The target was a cupin type-2 domain-containing protein from bacteria.

Target sequence: MQFSCQEVNHCMIHFNDSERPFKEGDCGPKYLGSDSHSEWGVLVLKPGQGSRLYGRHFHKVVAETFYILEGSVHFWIEGKEFEGRVGDIVTVEPHEKHWLENRGDGDFRAVFIKVPFDPTDRHPF

Starting nanobody, numbered sequentially rather than by an antibody scheme: DVQLQESGGGLVQAGGSLRLSCAASGSISSFFNIGWWRQAPGKEREFVARIISGGRIILADSVKGRFTISIDSAENTLALQMNRLKPEDTAVYYCFAIDGGKYWGQGTQVTVSS

Modelled complex:
């Protein structure tokens, strides 16, 4: 992604997420944007992936919302468990311990949105 | 994997200035969110300044008017110009960058004496 602004002006942004890298390999969270208050991206989990790739954690101030676009995923949130499927919206509130695992036969893909923006707010358990 | 390396830290008297630099292993203009956080002894890491998509600059209230953040495309570096430094600015300063993954530098110490 490249941008060019000579003054304090808003510049529109357009790209396909396929043009941006995952941190490692071709799965896991891919952060795609942020503003002063939030950040967002896509999460891809292949069959069997989950806790080993991302780990168990909670946030102290960040709420994280998933909007499921492809496949399914097993959610564990504060002891409650359920299967998320296409079209589901799941919000994990601050202090809720959670992890996900793709127990299906195909790829899982979701948009994730985190509010507020705090890249240090990840606390393993 | 992206590597970030800070430089320019040191000891300075209150009222003085320092310029920090952050070098990246890839093109620095490819990051949609790049900036600086700092951590004082015994405290949580806190936001200082960042440049996000579209070139918009965001500064923490505590540094507005004193700190300036910029990208030097020719040197492929992110810079933090720190003026009118105060003892409360004493911290390890970390460069961070986001594009796909989140990446942090190892930090550079800034110490402001009274």
């Amino acid at each position: 992604m490249q941008f060019s602004c000579q003054e304090v002006n808003h510049c529109m942004i357009h790209f396909n997420d396929s043009e941006r890298p995952f941190k490692e390999g071709d799965c896991g969270p891919k952060y795609l944007g942020s503003d002063s208050h939030s950040e967002w991206g896509v999460l891809v989990l292949k069959p069997g992936q989950g806790s080993r790739l991302y780990g168990r954690h909670f946030h102290k101030v960040v709420a994280e919302t998933f909007y499921i676009l492809e496949g399914s995923v097993h959610f564990w949130i504060e002891g409650k468990e359920f299967e998320g499927r296409v079209g589901d919206i799941v919000t994990v509130e601050p202090h809720e311990k959670h992890w996900l695992e793709n127990r299906g036969d195909g790829d899982f893909r979701a948009v994730f949105i985190k509010v507020p923006f705090d890249p240090t707010d990840r606390h393993p358990f | 994997d992206v590597q970030l390396q800070e430089s320019g830290g040191g000891l300075v008297q209150a009222g003085g200035s320092l310029r920090l630099s952050c070098a990246a292993s890839g093109s620095i203009s490819s990051f949609f969110n790049i900036g600086w956080w700092r951590q004082a002894p015994g405290k949580e890491r806190e936001f200082v300044a960042r440049i996000i998509s579209g070139g918009r600059i965001i500064l923490a209230d505590s540094v507005k008017g004193r700190f300036t953040i910029s990208i030097d495309s020719a040197e492929n570096t992110l810079a933090l110009q720190m003026n009118r430094l105060k003892p409360e600015d004493t911290a390890v300063y970390y460069c961070f960058a986001i594009d796909g993954g989140k990446y942090w530098g190892q930090g550079t110490q800034v110490t402001v004496s009274s």

Nothing was measured at the bench: every structure and every effect on binding was computed.

## Mutant 1: position 33

Asn33 to Leu: a far worse binder, by prediction. In the binder's CDR1 loop, Asn33 had hydrogen-bonded to target Ser34. Leucine's side chain cannot make that bond, which may be why this mutant could not be reliably placed on the target.

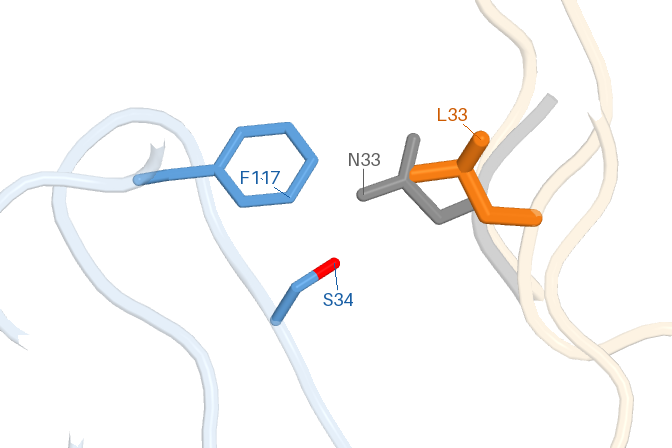
Asn33 to Leu, with the old side chain gray, the new one orange, and target Ser34 and Phe117 blue. Throughout, dashed lines are the polar contacts of just the one model drawn; some don't hold up in repeat predictions, and the text doesn't count them.

## Mutant 2: position 101

We next see Gly101 to Arg, and what followed for predicted binding was severe impairment. This CDR3 glycine had only grazed target Pro21 and Lys23. With arginine, no convincing complex emerged; perhaps a long, positive side chain sat badly beside that lysine.

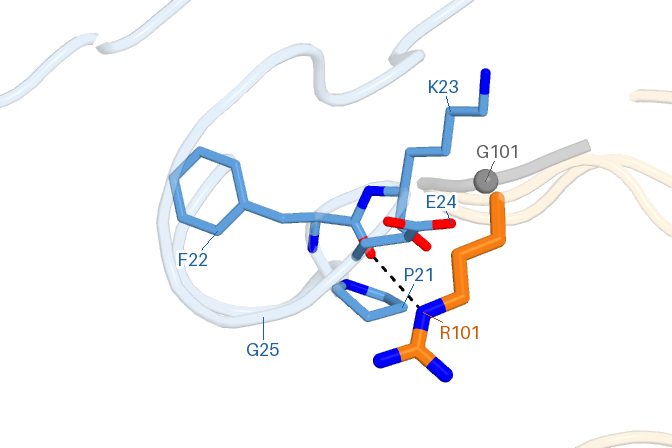
Gly101 to Arg, near target Pro21, Lys23 and Glu24.

## Mutant 3: position 103

The computed binding call for Tyr103 to Trp was a loss. The CDR3 tyrosine had rested against target Lys23. The larger ring may have fitted less well, but the mutant's position was too uncertain to tell.

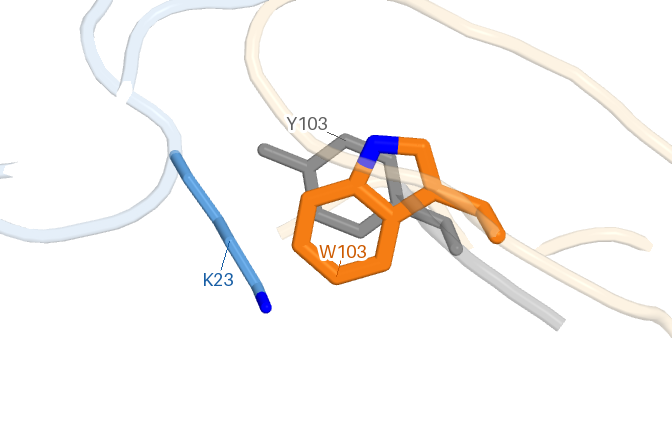
Tyr103 to Trp, beside target Lys23.

## Mutant 4: position 102

Lys102 to Tyr was classified as affinity-enhancing in the prediction. This CDR3 lysine had lain against target Tyr31 and Pro119 and formed a salt bridge with Glu39, but close to the target's positive Lys114. Tyrosine kept the packing, hydrogen-bonded to Glu39 and added a backbone bond to target Lys23. It probably helped by satisfying the acid without repelling the nearby lysine. This mutant became the current lead.

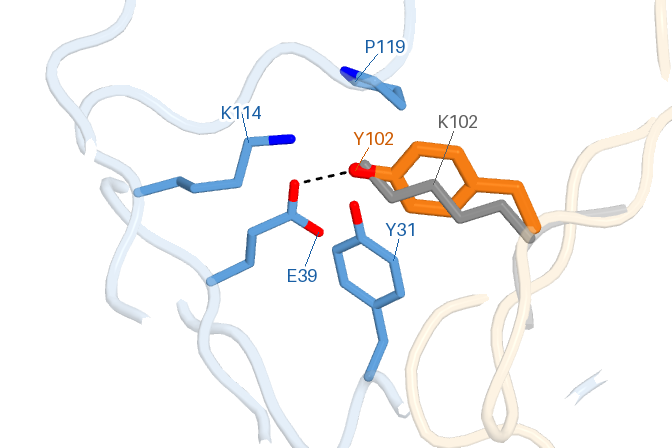
Lys102 to Tyr, among target Tyr31, Glu39, Lys114 and Pro119.

## Mutant 5: positions 30, 55, 101 and 102

Following Ser30 to Leu, Gly55 to Thr, Gly101 to Leu and Tyr102 to Trp, predicted affinity decreased sharply relative to the current lead. The first three positions had made only glancing contacts, whereas Tyr102 had bonded to target Glu39. No trustworthy arrangement was found, and we cannot single out a culprit.

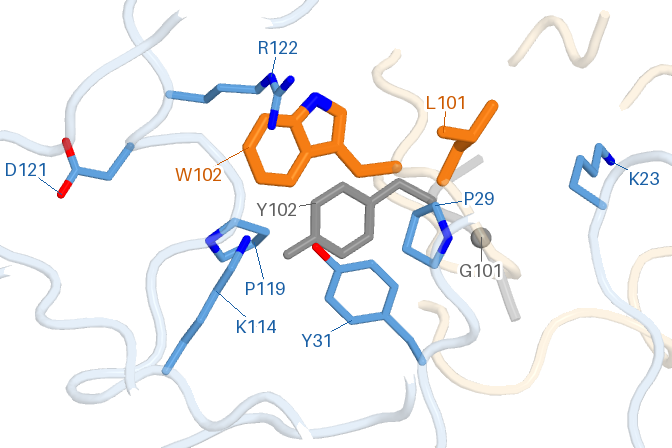
Tyr102 to Trp and Gly101 to Leu, near target Lys23, Tyr31 and Pro119.

## Mutant 6: position 32

In the presence of Phe32 to Tyr, modelled binding appeared diminished. The CDR1 phenylalanine had covered target Tyr31, Leu32 and Gly33. Tyrosine held no lasting contact, although binder Arg50 gained a bond to target Ser34. The added hydroxyl was perhaps unwelcome in a largely nonpolar contact.

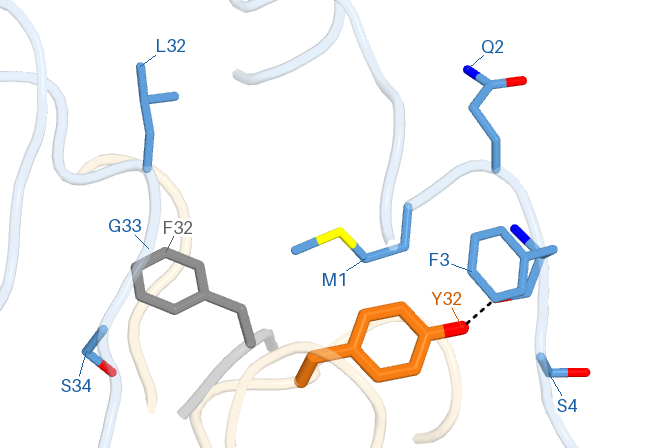
Phe32 to Tyr, near target Phe3, Leu32 and Gly33.

## Mutant 7: positions 30, 54, 101 and 103

Ser30 to Pro, Gly54 to Arg, Gly101 to Leu and Tyr103 to Thr: a much worse predicted binder. Two glycines at the edge of contact became bulky, and the ring that had leaned on target Lys23 was removed. Crowding was plausible, but there was no dependable complex to confirm it.

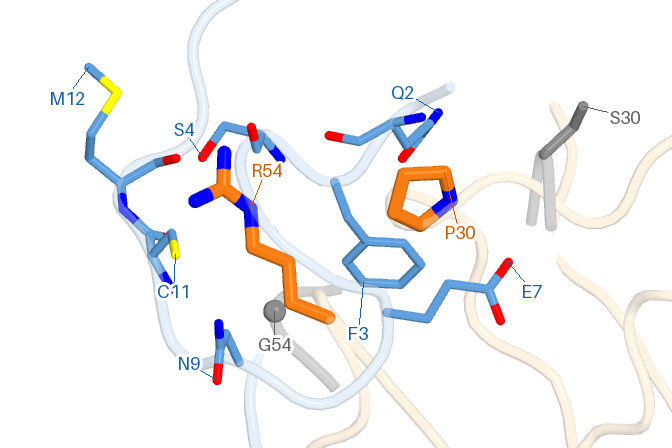
Gly54 to Arg and Ser30 to Pro, laid onto the earlier design's pose, near target Phe3, Asn9 and Cys11.

## Mutant 8: position 101

The binder was changed by Gly101 to Tyr, and predicted binding was badly impaired. The new ring reached target Lys23, which glycine had only brushed, and binder Arg50 gained a bond to target Ser34. However, binder Tyr102 lost its backbone bond to Lys23, and Tyr103 lost its packing there. The new contact seemingly came at its neighbours' expense.

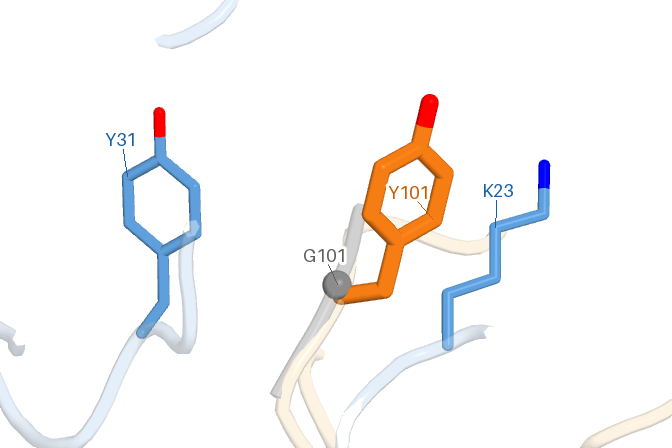
Gly101 to Tyr, beside target Lys23 and Tyr31.

## Mutant 9: positions 31, 32, 33 and 98

For Phe31 to Leu, Phe32 to Leu, Asn33 to Asp and Ile98 to Met together, the computed binding call was a gain. Binder position 31 had little contact before or after. The new leucine at 32 stayed on target Leu32 but exchanged Tyr31 and Gly33 for Phe15 and Arg20, while binder Asp33 kept the bond to target Ser34.

In CDR3, Met98 lay along target Tyr31, Gly33 and Ser34, where isoleucine had touched Tyr31 and Phe117. Binder Trp37 picked up Phe117, Arg50 bonded to Ser34 and Ile58 reached target Asp35, though Tyr103 left target Lys23. Flexible nonpolar side chains may have fitted the strand better, but the credit belonged to the set. All four mutations joined Tyr102 in the current lead.

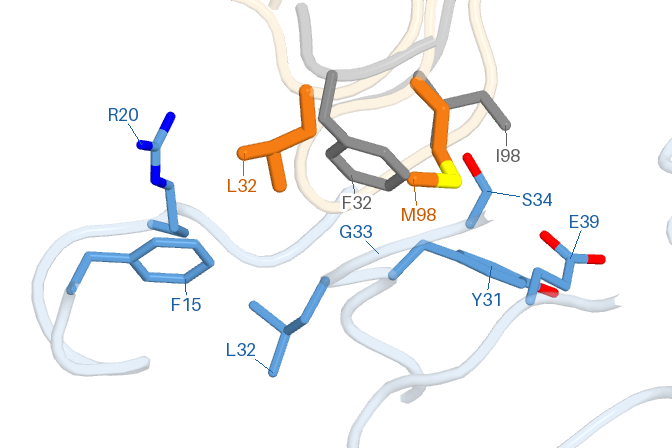
Phe32 to Leu and Ile98 to Met, among target Phe15, Arg20, Tyr31 and Ser34.

## Mutant 10: positions 52, 54, 98 and 102

After Ile52 to Ser, Gly54 to Gln, Met98 to His and Tyr102 to Thr, expected affinity fell far below the current lead's. The binder shifted, and His98 took over the bond to target Glu39. Position 52 lost its packing on target Asp35, position 54 its backbone bond to target Cys11, and binder Leu32 its hold on target Phe15 and Arg20. New polar contacts apparently could not compensate.

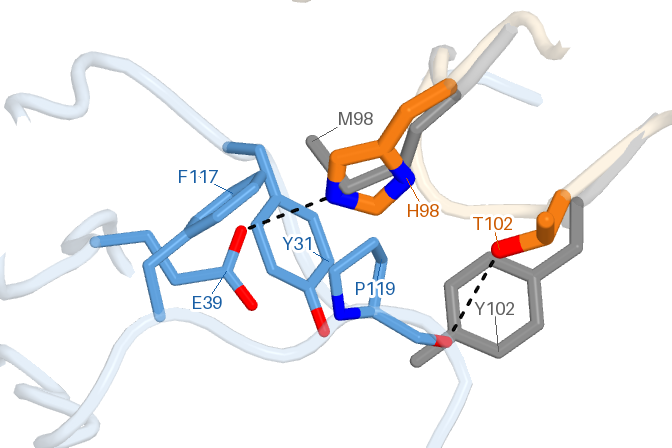
Met98 to His and Tyr102 to Thr, with the old binder laid onto the new pose, near target Tyr31, Glu39 and Pro119.

## Mutant 11: positions 33 and 101 to 103

With Asp33 to Asn, Gly101 to Leu, Tyr102 to Phe and Tyr103 to Arg, modelled binding appeared greatly diminished. The complex was poorly defined. Asparagine had already served at 33, so likelier suspects included the lost glycine and the removal of a hydroxyl near target Glu39.

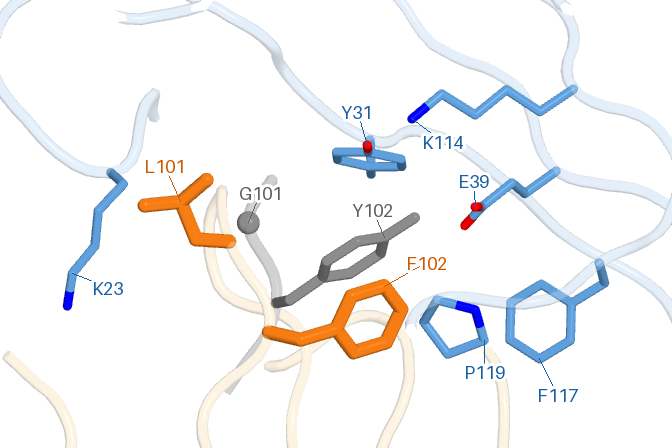
Tyr102 to Phe and Gly101 to Leu, near target Lys23, Tyr31 and Glu39.

## Mutant 12: positions 52, 54, 55 and 103

Ile52 to Leu, Gly54 to Val, Gly55 to Asp and Tyr103 to Leu: a worse binder, as computed. Leu52 still met target Asp35, while positions 55 and 103 contributed little contact. Val54 touched target Ile13 but lacked the backbone bond to Cys11. Binder Arg56 and Ile58 also left target His10 and Asp35, respectively, suggesting a less well seated CDR2.

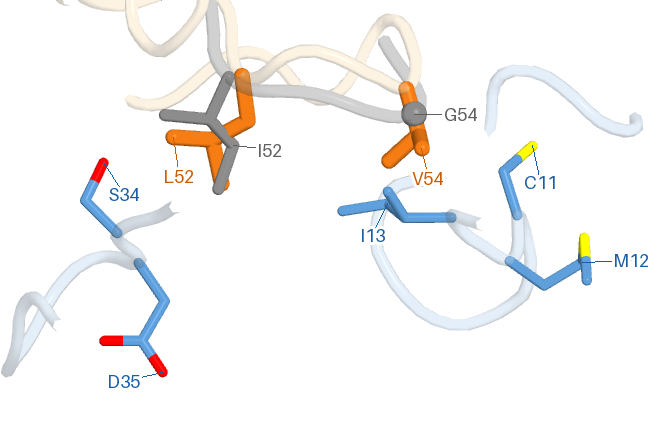
Gly54 to Val and Ile52 to Leu, near target Cys11, Ile13 and Asp35.

## Mutant 13: positions 33, 52, 100 and 101

Asp33 to Glu, Ile52 to Val, Gly100 to Pro and Gly101 to Glu came together, and heavy impairment of predicted binding followed. No credible placement emerged. Gly100 had bonded backbone to backbone with target Tyr31; proline, rigid and lacking an amide hydrogen, could have disrupted that, though it was not tested alone.

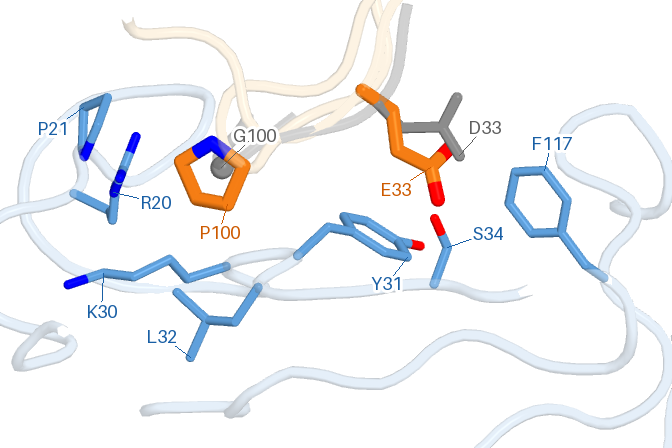
Gly100 to Pro and Asp33 to Glu, laid onto the earlier design's pose, near target Arg20, Tyr31 and Ser34.

## Mutant 14: positions 50, 52, 54 and 101

The binding prediction for Arg50 to Tyr, Ile52 to Leu, Gly54 to Ser and Gly101 to Ala was a large loss. Positions 52 and 54 kept their contacts, and Ala101 met target Lys23. Tyr50 stayed on target Phe117 but lost arginine's hydrogen bonds to Ser34 and the Asp35 backbone. Those bonds, or the glycine at 101, may have been decisive.

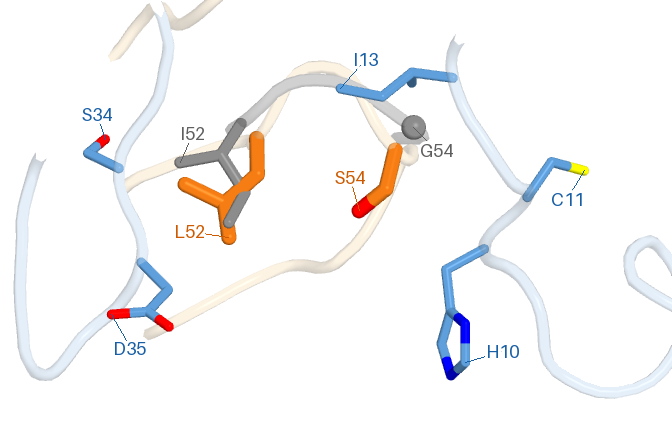
Gly54 to Ser and Ile52 to Leu, near target Cys11, Ser34 and Asp35.

## Mutant 15: position 103

Tyr103 to His was classed, computationally, as affinity-reducing. Neither residue held a persistent contact, and binder Asp99 and Gly100 even gained contacts with target Pro21 and Lys23. The contacts did not explain this result.

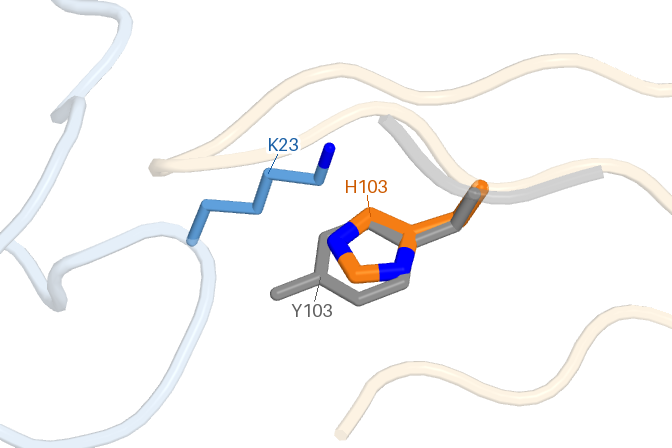
Tyr103 to His, with target Lys23.

## Mutant 16: positions 30, 33, 58 and 102

Following Ser30 to Asp, Asp33 to Ile, Ile58 to Tyr and Tyr102 to Val, predicted affinity dropped steeply against the current lead. Positions 30 and 58 kept their partners. Ile33 and Val102 gave up hydrogen bonds to target Ser34 and Glu39, and binder Ile52 and Met98 lost packing. Purely nonpolar side chains probably suited those two polar partners poorly.

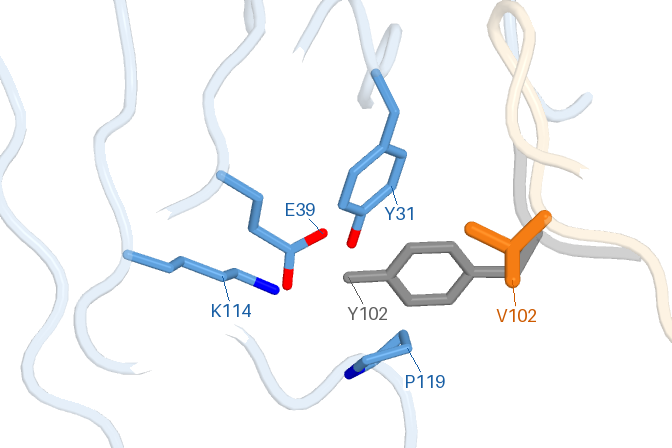
Tyr102 to Val, among target Tyr31, Glu39, Lys114 and Pro119.

## Mutant 17: position 54

In the presence of Gly54 to Pro, computed binding appeared essentially unaffected. Proline replaced the backbone bond to target Cys11 with packing on the same residue. Nearby CDR2 contacts loosened while binder Tyr103 regained target Lys23, perhaps an even trade. The current lead kept its glycine.

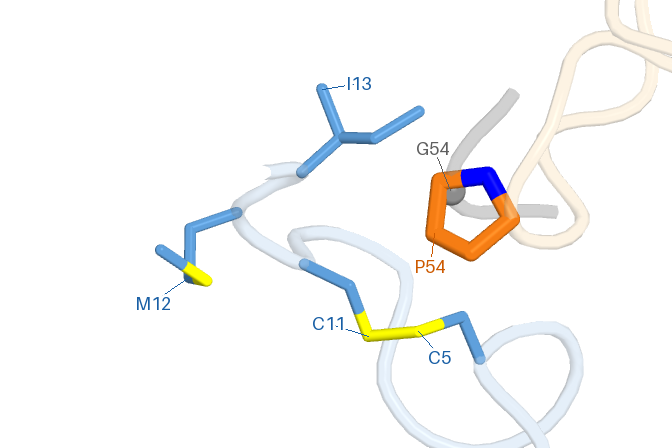
Gly54 to Pro, near target Cys5, Cys11 and Ile13.

## Mutant 18: position 98

Met98 to Ala: a worse binder in the prediction. Methionine had spanned target Tyr31, Gly33 and Ser34, and alanine held none of them. Although binder Tyr103 regained target Lys23, the longer side chain's reach seemed to matter more.

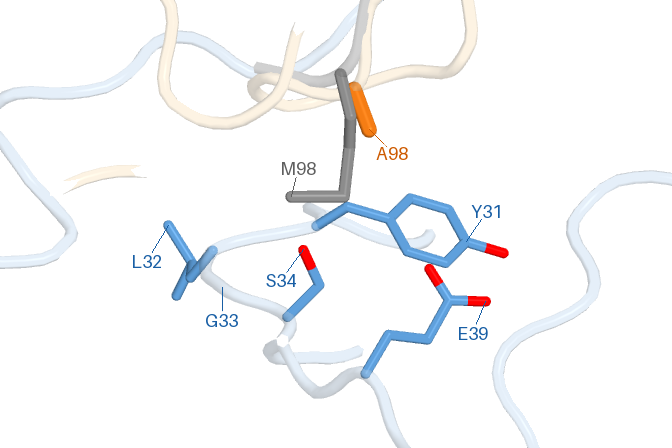
Met98 to Ala, near target Tyr31, Gly33 and Ser34.

## What the target asked of a binder

The best design overall was mutant 9, carrying Phe31 to Leu, Phe32 to Leu, Asn33 to Asp, Ile98 to Met and Lys102 to Tyr. It was predicted to bind far better than the starting nanobody, with moderate confidence in its interface.

Its sequence: DVQLQESGGGLVQAGGSLRLSCAASGSISSLLDIGWWRQAPGKEREFVARIISGGRIILADSVKGRFTISIDSAENTLALQMNRLKPEDTAVYYCFAMDGGYYWGQGTQVTVSS

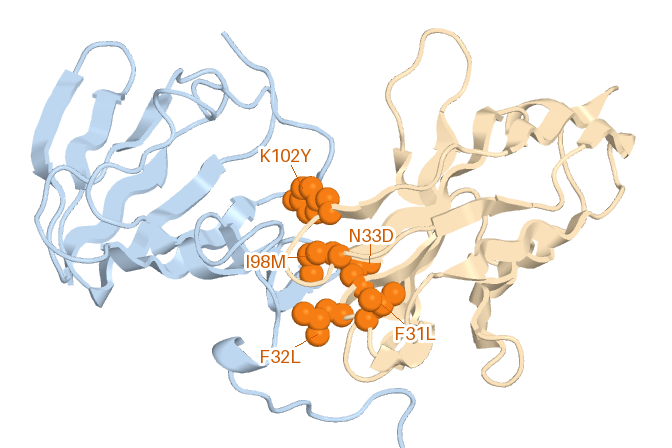
The whole final complex, with the target pale blue, the binder pale orange and side chains that differ from the start as orange spheres.

So what should we take away? The predictions favored covering the target strand from Tyr31 to Asp35, with nonpolar side chains at binder positions 32 and 98 and a short hydrogen-bonding one, Asp or Asn, at 33. At 102 they favored tyrosine, which could pack and bond to target Glu39 without bringing positive charge near Lys114. The best design also kept Arg50's hydrogen bonds, Gly100's backbone bond, Asp99's salt bridge to target Arg20, and the aromatic Trp37, Phe96 and Trp104 around target Pro119.

The predictions argued against leucine at binder position 33, tyrosine at 32, alanine at 98, and tryptophan or histidine at 103. Proline was tolerated in place of Gly54, but every mutant that replaced Gly101, alone or in company, was predicted to bind far worse. They favored keeping that glycine, however little it touched the target.